Client: What surface does this nanobody cover on its target, a type II secretion system protein from Campylobacter?

The target sequence is: MHYTPILVSLGLTPNEALKDQVRRCVEDNGLSVPDLDKLAALNDEIKIYHGYVALSNSEDVFKIKCDSSDPTMLKDFNVTVYNWAQDNNFKLKKIDGKEVYYLTGKDE

The starting nanobody is: QLQLVESGGGLVQAGGSMRLSCAASGSIGFRPMGWHRQAPGKQRELVAAIGRTVTLYDDSVKGRFTISRDNTKNTVYLQMNSLKVEDTAVYYCARNGYRDRDGGYWGQGTQVTVSS

The predicted pose of the binder on its target:
Amino acid sequence: MHYTPILVSLGLTPNEALKDQVRRCVEDNGLSVPDLDKLAALNDEIKIYHGYVALSNSEDVFKIKCDSSDPTMLKDFNVTVYNWAQDNNFKLKKIDGKEVYYLTGKDE
Amino acid sequence: QLQLVESGGGLVQAGGSMRLSCAASGSIGFRPMGWHRQAPGKQRELVAAIGRTVTLYDDSVKGRFTISRDNTKNTVYLQMNSLKVEDTAVYYCARNGYRDRDGGYWGQGTQVTVSS
């Protein structure tokens, strides 16, 4: 199973524990392996806004985060993530009070 | 595959101006794009990047260079004013706006030479 590319995209050194975590993120949230390529592409696209994709420390879910306090970067980040999710039929859950989304599934 | 072709480089006197163009073979939309440069003996460095509305510049070019895009032409521009000899380099256009990994979407580059 080819989970190495998404881990490298996230800046992680692949190992079996991380690959197992990615597998669970895929399975538990109704994702597919091609969806991981879309997630890696988003990760690259949002870096200009200080945004990035991460694995959650506490749940088997991908997070999409922005570390900028600049209102223009935040706006561009949020529009980019929203359009990306719409274009690919992803379900996102925005975390109240934070610039963080959980990738929780796909629309039918 | 998306292809990027840089143009507009050449020889220019210090204090002069030049505009570089980066034509994309397909739609770039509001995807981040960037200009990088590589002087002889140096590593490629980011000069300017453009996101949806955000622009970013290296400190050495702030106030002199302006990045812009025209999505109707699938083209990104770098307007370079008040050119210095130190701006001499090969200039590359890239997708995603930041330094990319080997095998990213780069053009072949256009030479800019600033003479005193």

Consultant: It covers two helical stretches and a loop. On the target, one stretch carries the acidic D44 and E45, the other carries T72, M73 and D76, and the loop presents I48 and Y49. None of these binders has been made or assayed, so every structure and outcome is a prediction.

Client: The first mutant combines F30->Y in CDR1 with G97->L in CDR3. How does it fare?

Consultant: F30 only grazes target Y49, and G97 has no lasting contact. Predicted affinity rises, making this mutant the incumbent, the design that further edits build on and are compared with. L97 rests against target I48, Y30 has no steady partner, and binder R31 loses its salt bridge to target E45. The added hydrophobic contact may explain the gain, but neither edit is isolated.

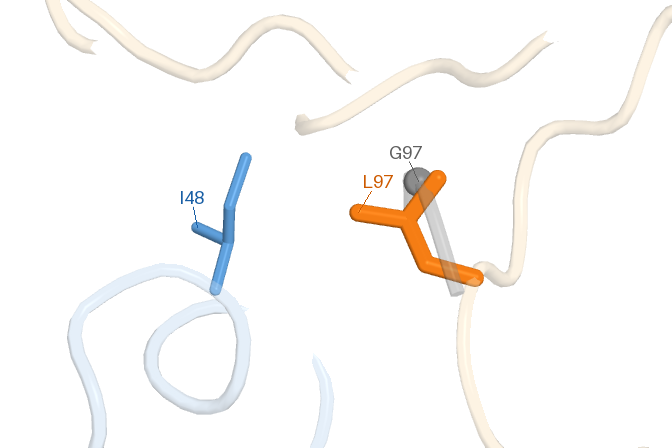
G97->L beside target I48, with the old side chain gray, the new one orange and the target's residues blue. Each close-up shows one of several predicted models, with close polar atoms joined by dashes; the text follows the consensus of the predictions, so the two can differ.

Client: What about V54->W in CDR2?

Consultant: V54 nestles against target Y49, T72 and M73, with a backbone hydrogen bond to D76. Predicted affinity falls steeply, and no reliable bound arrangement emerges. The indole is probably too large for a space that suits valine.

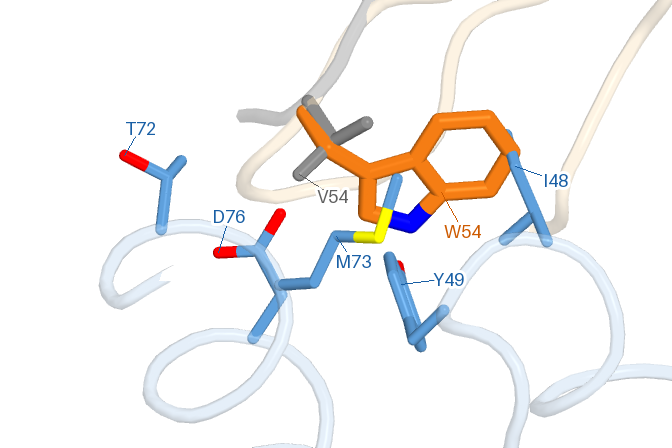
V54->W overlaid on the earlier pose, with target Y49, T72, M73 and D76.

Client: And Y98->I with R99->E, both in CDR3?

Consultant: Y98 lies against target K47 and I48, while R99 has no consistent partner. The pair brings a large fall in predicted affinity and leaves the binder's position uncertain. Losing the aromatic ring could hurt, as could adding negative charge near an acidic helix.

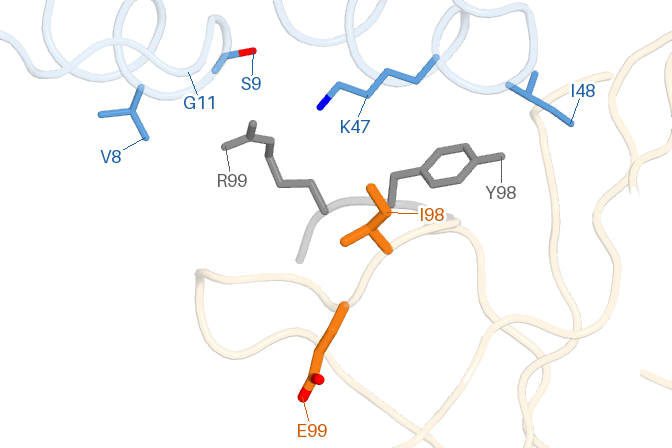
Y98->I and R99->E overlaid on the earlier pose, with target residues including K47 and I48.

Client: What does T53->K do in CDR2?

Consultant: T53 hydrogen bonds to target D76 through both backbone and side chain. Modelled affinity falls sharply, with no dependable pose. Although lysine complements aspartate in charge, it likely cannot reproduce the close geometry of threonine's short hydroxyl group.

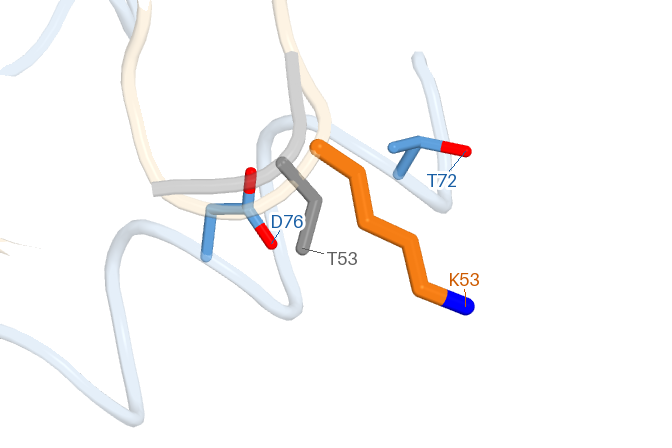
T53->K with target T72 and D76.

Client: Next door, how does R52->S turn out?

Consultant: R52 makes a backbone hydrogen bond to target Y49 and leans on D76 and V79. Expected affinity falls a long way, and the binder cannot be placed with confidence. Serine presumably lacks the reach to replace the packing of arginine's long side chain.

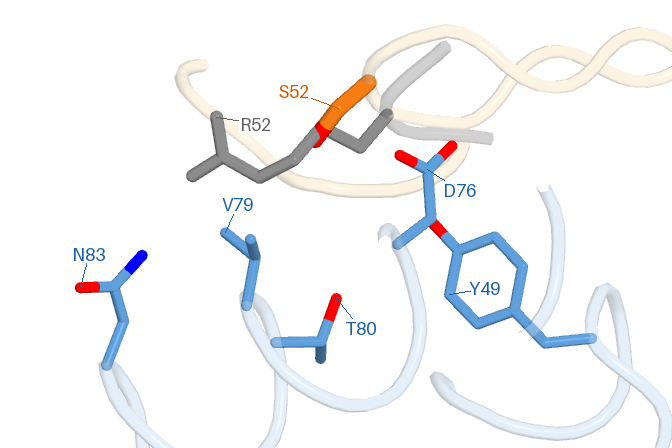
R52->S with target Y49, D76, V79, T80 and N83.

Client: Suppose P32->R in CDR1 comes with V54->Y?

Consultant: P32 sits against target E45 and I48, and V54 against Y49, T72 and M73. Predicted affinity falls heavily, leaving no trustworthy contacts to inspect. Both edits replace compact residues with bulky ones, so crowding at either site is plausible.

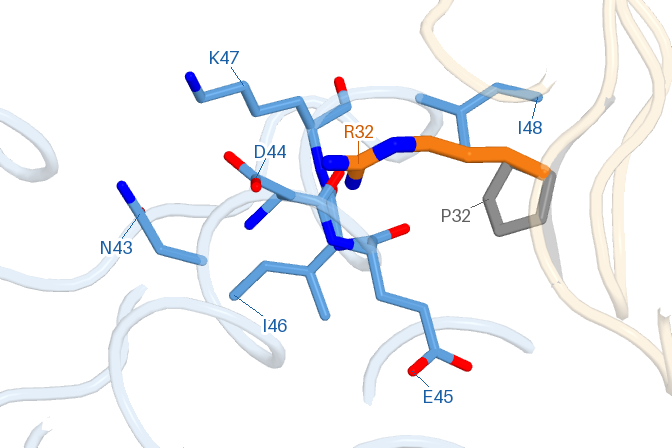
P32->R overlaid on the earlier pose, with target N43 through I48.

Client: How about V54->M together with R101->Y in CDR3?

Consultant: V54 occupies its niche by target Y49, T72 and M73, whereas R101 has no stable contact. Computed affinity falls far below the incumbent's, without a clear pose. Position 54 is the likelier cause because it is in the interface, though this pair cannot establish that.

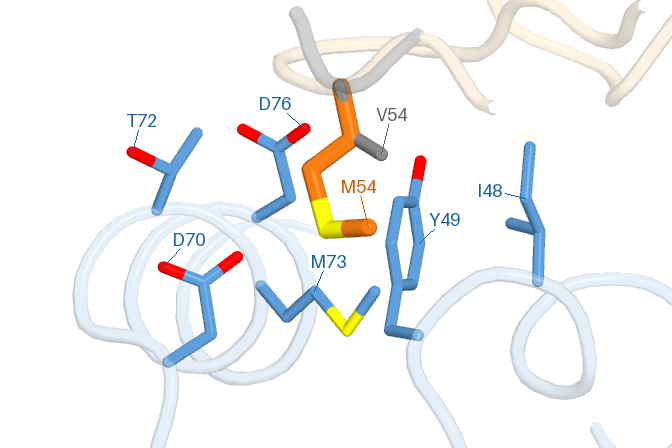
V54->M overlaid on the earlier pose, with target Y49, T72, M73 and D76.

Client: What happens with P32->Y alone?

Consultant: This replaces the proline touching target E45 and I48. There is a large fall in predicted affinity, and no convincing complex. Tyrosine may be too bulky here, or losing proline's rigidity may alter CDR1.

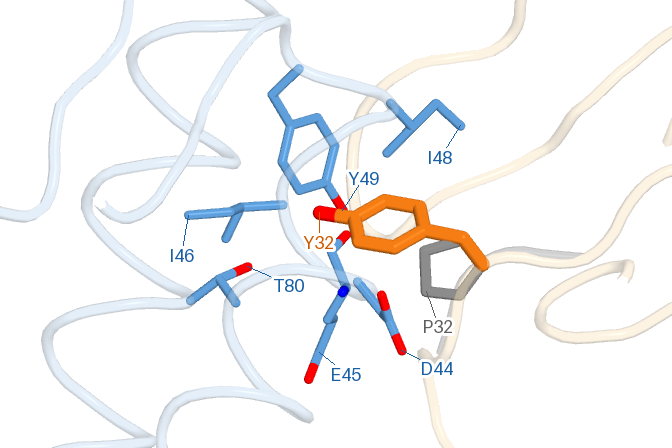
P32->Y overlaid on the earlier pose, with target D44, E45, I48 and Y49.

Client: And A49->M in the binder's CDR2?

Consultant: A49 just brushes target I48. With methionine, predicted affinity falls greatly and the docking becomes uncertain. A light contact need not mean spare room: the longer side chain might crowd the target loop or disturb the nanobody's own packing.

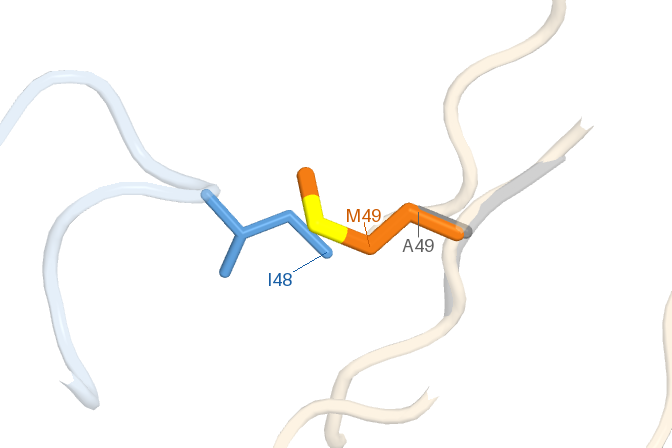
A49->M overlaid on the earlier pose, with target I48.

Client: What comes of R31->K in CDR1?

Consultant: In the incumbent, R31 hardly reaches target E45. Predicted affinity rises, and this mutant becomes the incumbent. K31 forms a salt bridge with E45. Since the charge is unchanged, lysine's smaller charged tip probably fits the available geometry better.

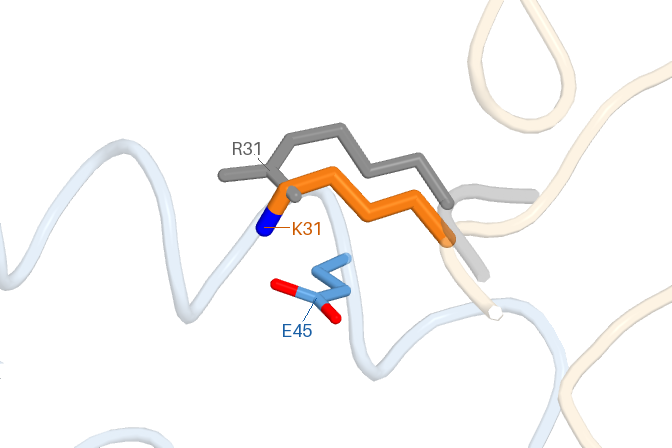
R31->K with target E45.

Client: How does R52->L compare with that?

Consultant: R52 rests on target D76 and V79, with its backbone bonded to Y49. Modelled affinity rises, so L52 joins Y30, K31 and L97 in the incumbent. Leucine keeps all those contacts. Elsewhere, binder Y30 now settles against target T80, N83 and W84, while binder P32 loses touch with target I48. Given the serine result, position 52 seems to need nonpolar bulk more than positive charge.

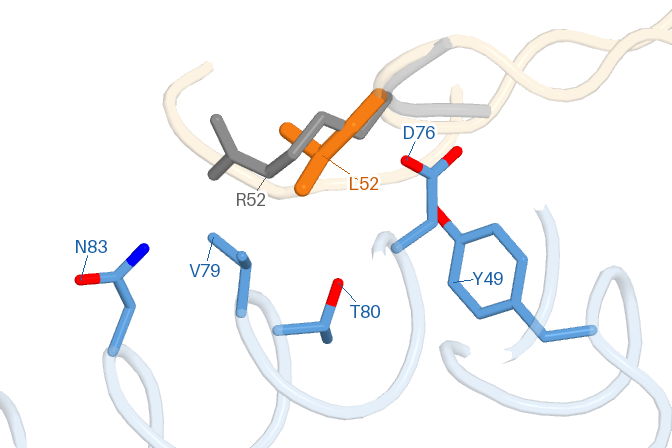
R52->L with target Y49, D76, V79, T80 and N83.

Client: What if G51->L is paired with L52->D?

Consultant: G51 in CDR2 skims target I48, Y49 and D76, and L52 lies on D76 and V79. Predicted affinity falls drastically, with no reliable placement. Aspartate would put negative charge beside target D76, and leucine may not fit where glycine does. Either could be responsible.

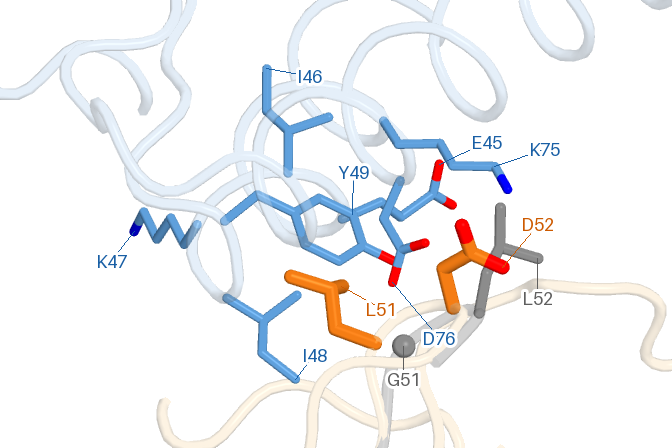
G51->L and L52->D overlaid on the earlier pose, with target I48, Y49 and D76.

Client: What does V54->M do by itself?

Consultant: V54 now touches target I48, Y49, T72, M73 and D76. The edit produces a steep fall in predicted affinity. Yet methionine retains the backbone hydrogen bond and all the packing except that on D76. The contacts do little to explain so large an effect, though a strained fit is possible.

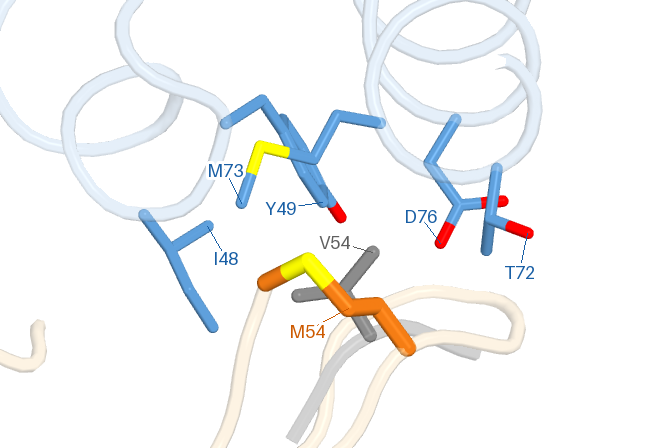
V54->M with target I48, Y49, T72, M73 and D76.

Client: And L52->S?

Consultant: L52 covers target D76 and V79 and bonds through its backbone to Y49. Expected affinity falls sharply, and the pose is unresolved. Serine fares badly whether it replaces arginine or leucine, which suggests that side-chain packing matters here alongside the backbone bond.

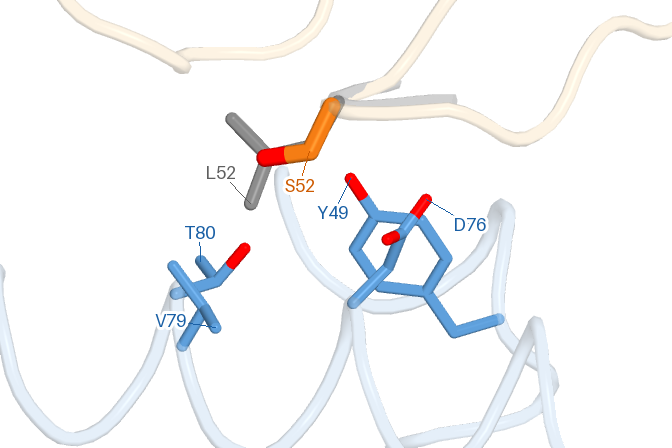
L52->S with target Y49, D76, V79 and T80.

Client: Farther along CDR2, what about L56->S?

Consultant: L56 has no persistent target contact in the incumbent. Predicted affinity is about the same, so leucine stays. S56 does touch target I48, but that contact apparently adds little overall.

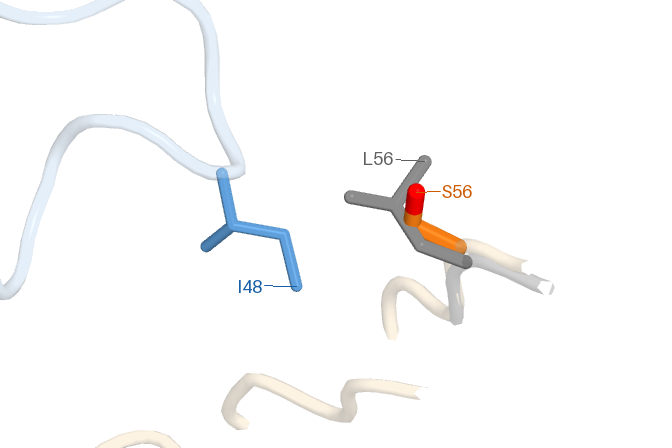
L56->S with target I48.

Client: How do P32->S and R99->T fare together?

Consultant: P32 touches target E45, while R99 now lies along target A40, A41 and D44, forming a salt bridge with D44. Computed affinity holds roughly level, and neither edit is kept. S32 hydrogen bonds with the backbone and side chain of target E45, but binder K31 loses its salt bridge there. T99 has no steady contact, and binder R101 takes over the bridge to target D44. Gains and losses may cancel. Proline is evidently replaceable in this setting, so size seems the better explanation for tyrosine's result at 32.

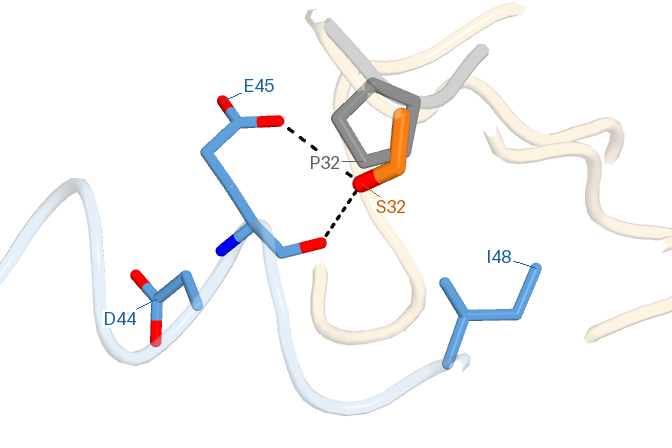
P32->S with target D44, E45 and I48.

Client: What about P32->K with L52->R?

Consultant: P32 meets target E45, and L52 meets Y49, D76 and V79. Predicted affinity falls by a wide margin, with no credible pose. Restoring arginine undoes an earlier gain, and lysine may crowd position 32 despite the acid nearby. Their shares of the loss cannot be separated.

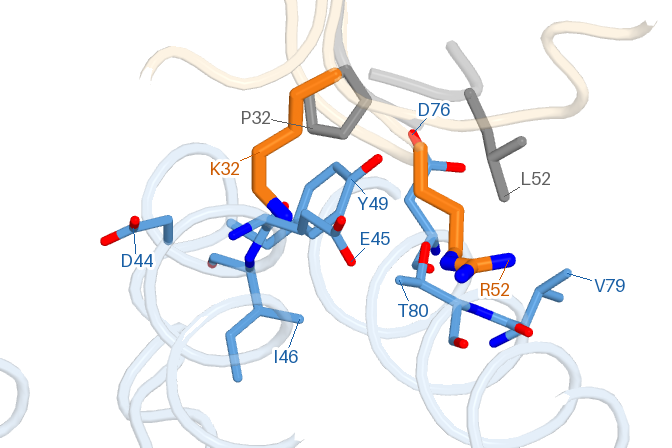
P32->K and L52->R overlaid on the earlier pose, with target E45, Y49, D76 and V79.

Client: What is the effect of R101->F?

Consultant: R101 has no regular partner on the target in the incumbent. Predicted affinity is essentially unchanged, and arginine remains. Phenylalanine finds no lasting contact either, consistent with a position at the margin of the interface.

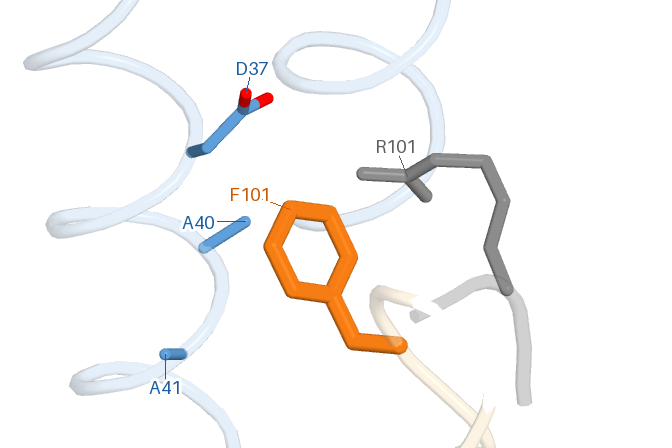
R101->F with target A40, A41 and D37, the old binder overlaid on the new pose.

Client: And V54->A?

Consultant: V54 fits among target I48, Y49, T72, M73 and D76. Predicted affinity falls, though less severely than with methionine or tryptophan. Alanine keeps only the packing on Y49 and the backbone bond to D76, while binder P32 regains target I48. Underfilling this niche appears less costly than overfilling it.

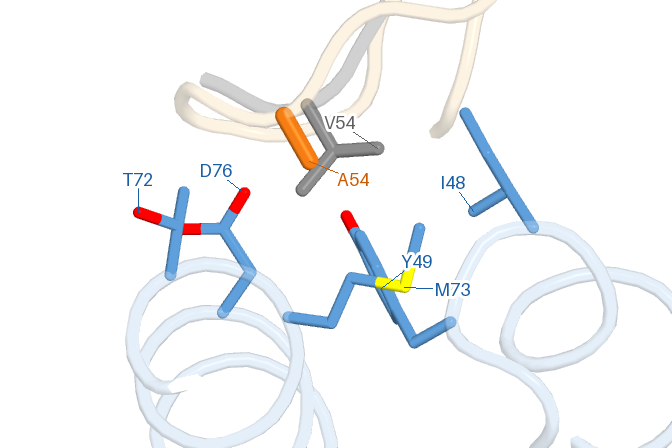
V54->A with target I48, Y49, T72, M73 and D76.

Client: Which design ranks highest overall?

Consultant: The incumbent carrying F30->Y, R31->K, R52->L and G97->L. Its predicted affinity is far above the starting design's, although confidence in its modelled interface is only moderate.

Its sequence is: QLQLVESGGGLVQAGGSMRLSCAASGSIGYKPMGWHRQAPGKQRELVAAIGLTVTLYDDSVKGRFTISRDNTKNTVYLQMNSLKVEDTAVYYCARNLYRDRDGGYWGQGTQVTVSS

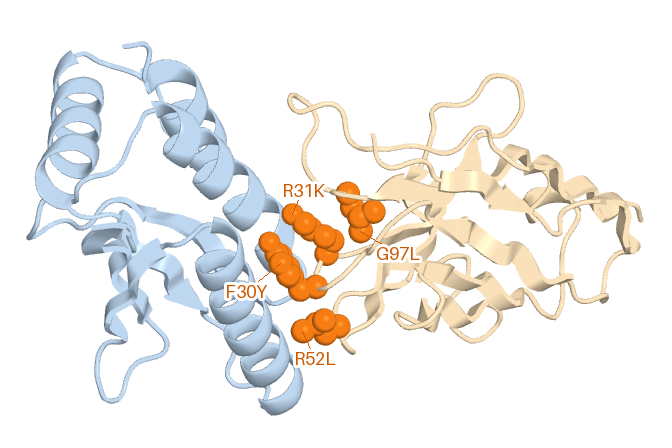
The whole final complex, with the target pale blue, the binder pale orange and side chains that differ from the start as orange spheres.

Client: So what does this target want from a binder?

Consultant: The predictions favor a closely fitted CDR2 around target Y49 and D76. That means nonpolar bulk such as leucine at binder position 52, threonine at 53 to hydrogen bond with D76, and compact, branched valine at 54.

In CDR1, they favor lysine at 31 to pair with target E45 and a small residue at 32. Binder Y30 lies on target T80, N83 and W84, though its contribution is never separated from that of L97. In CDR3, Y98 rests on target D44 and K47, and an arginine supplies a salt bridge to D44. Binder positions 56 and 101 each tolerate the single edit tried there.

The predictions argue against bulky residues at binder positions 32, 49 and 54, alanine at 54, small polar residues at 52, lysine at 53, and removing the ring at 98 while making 99 acidic. Even on this acidic surface, they favor positive charge only where the side chain also fits.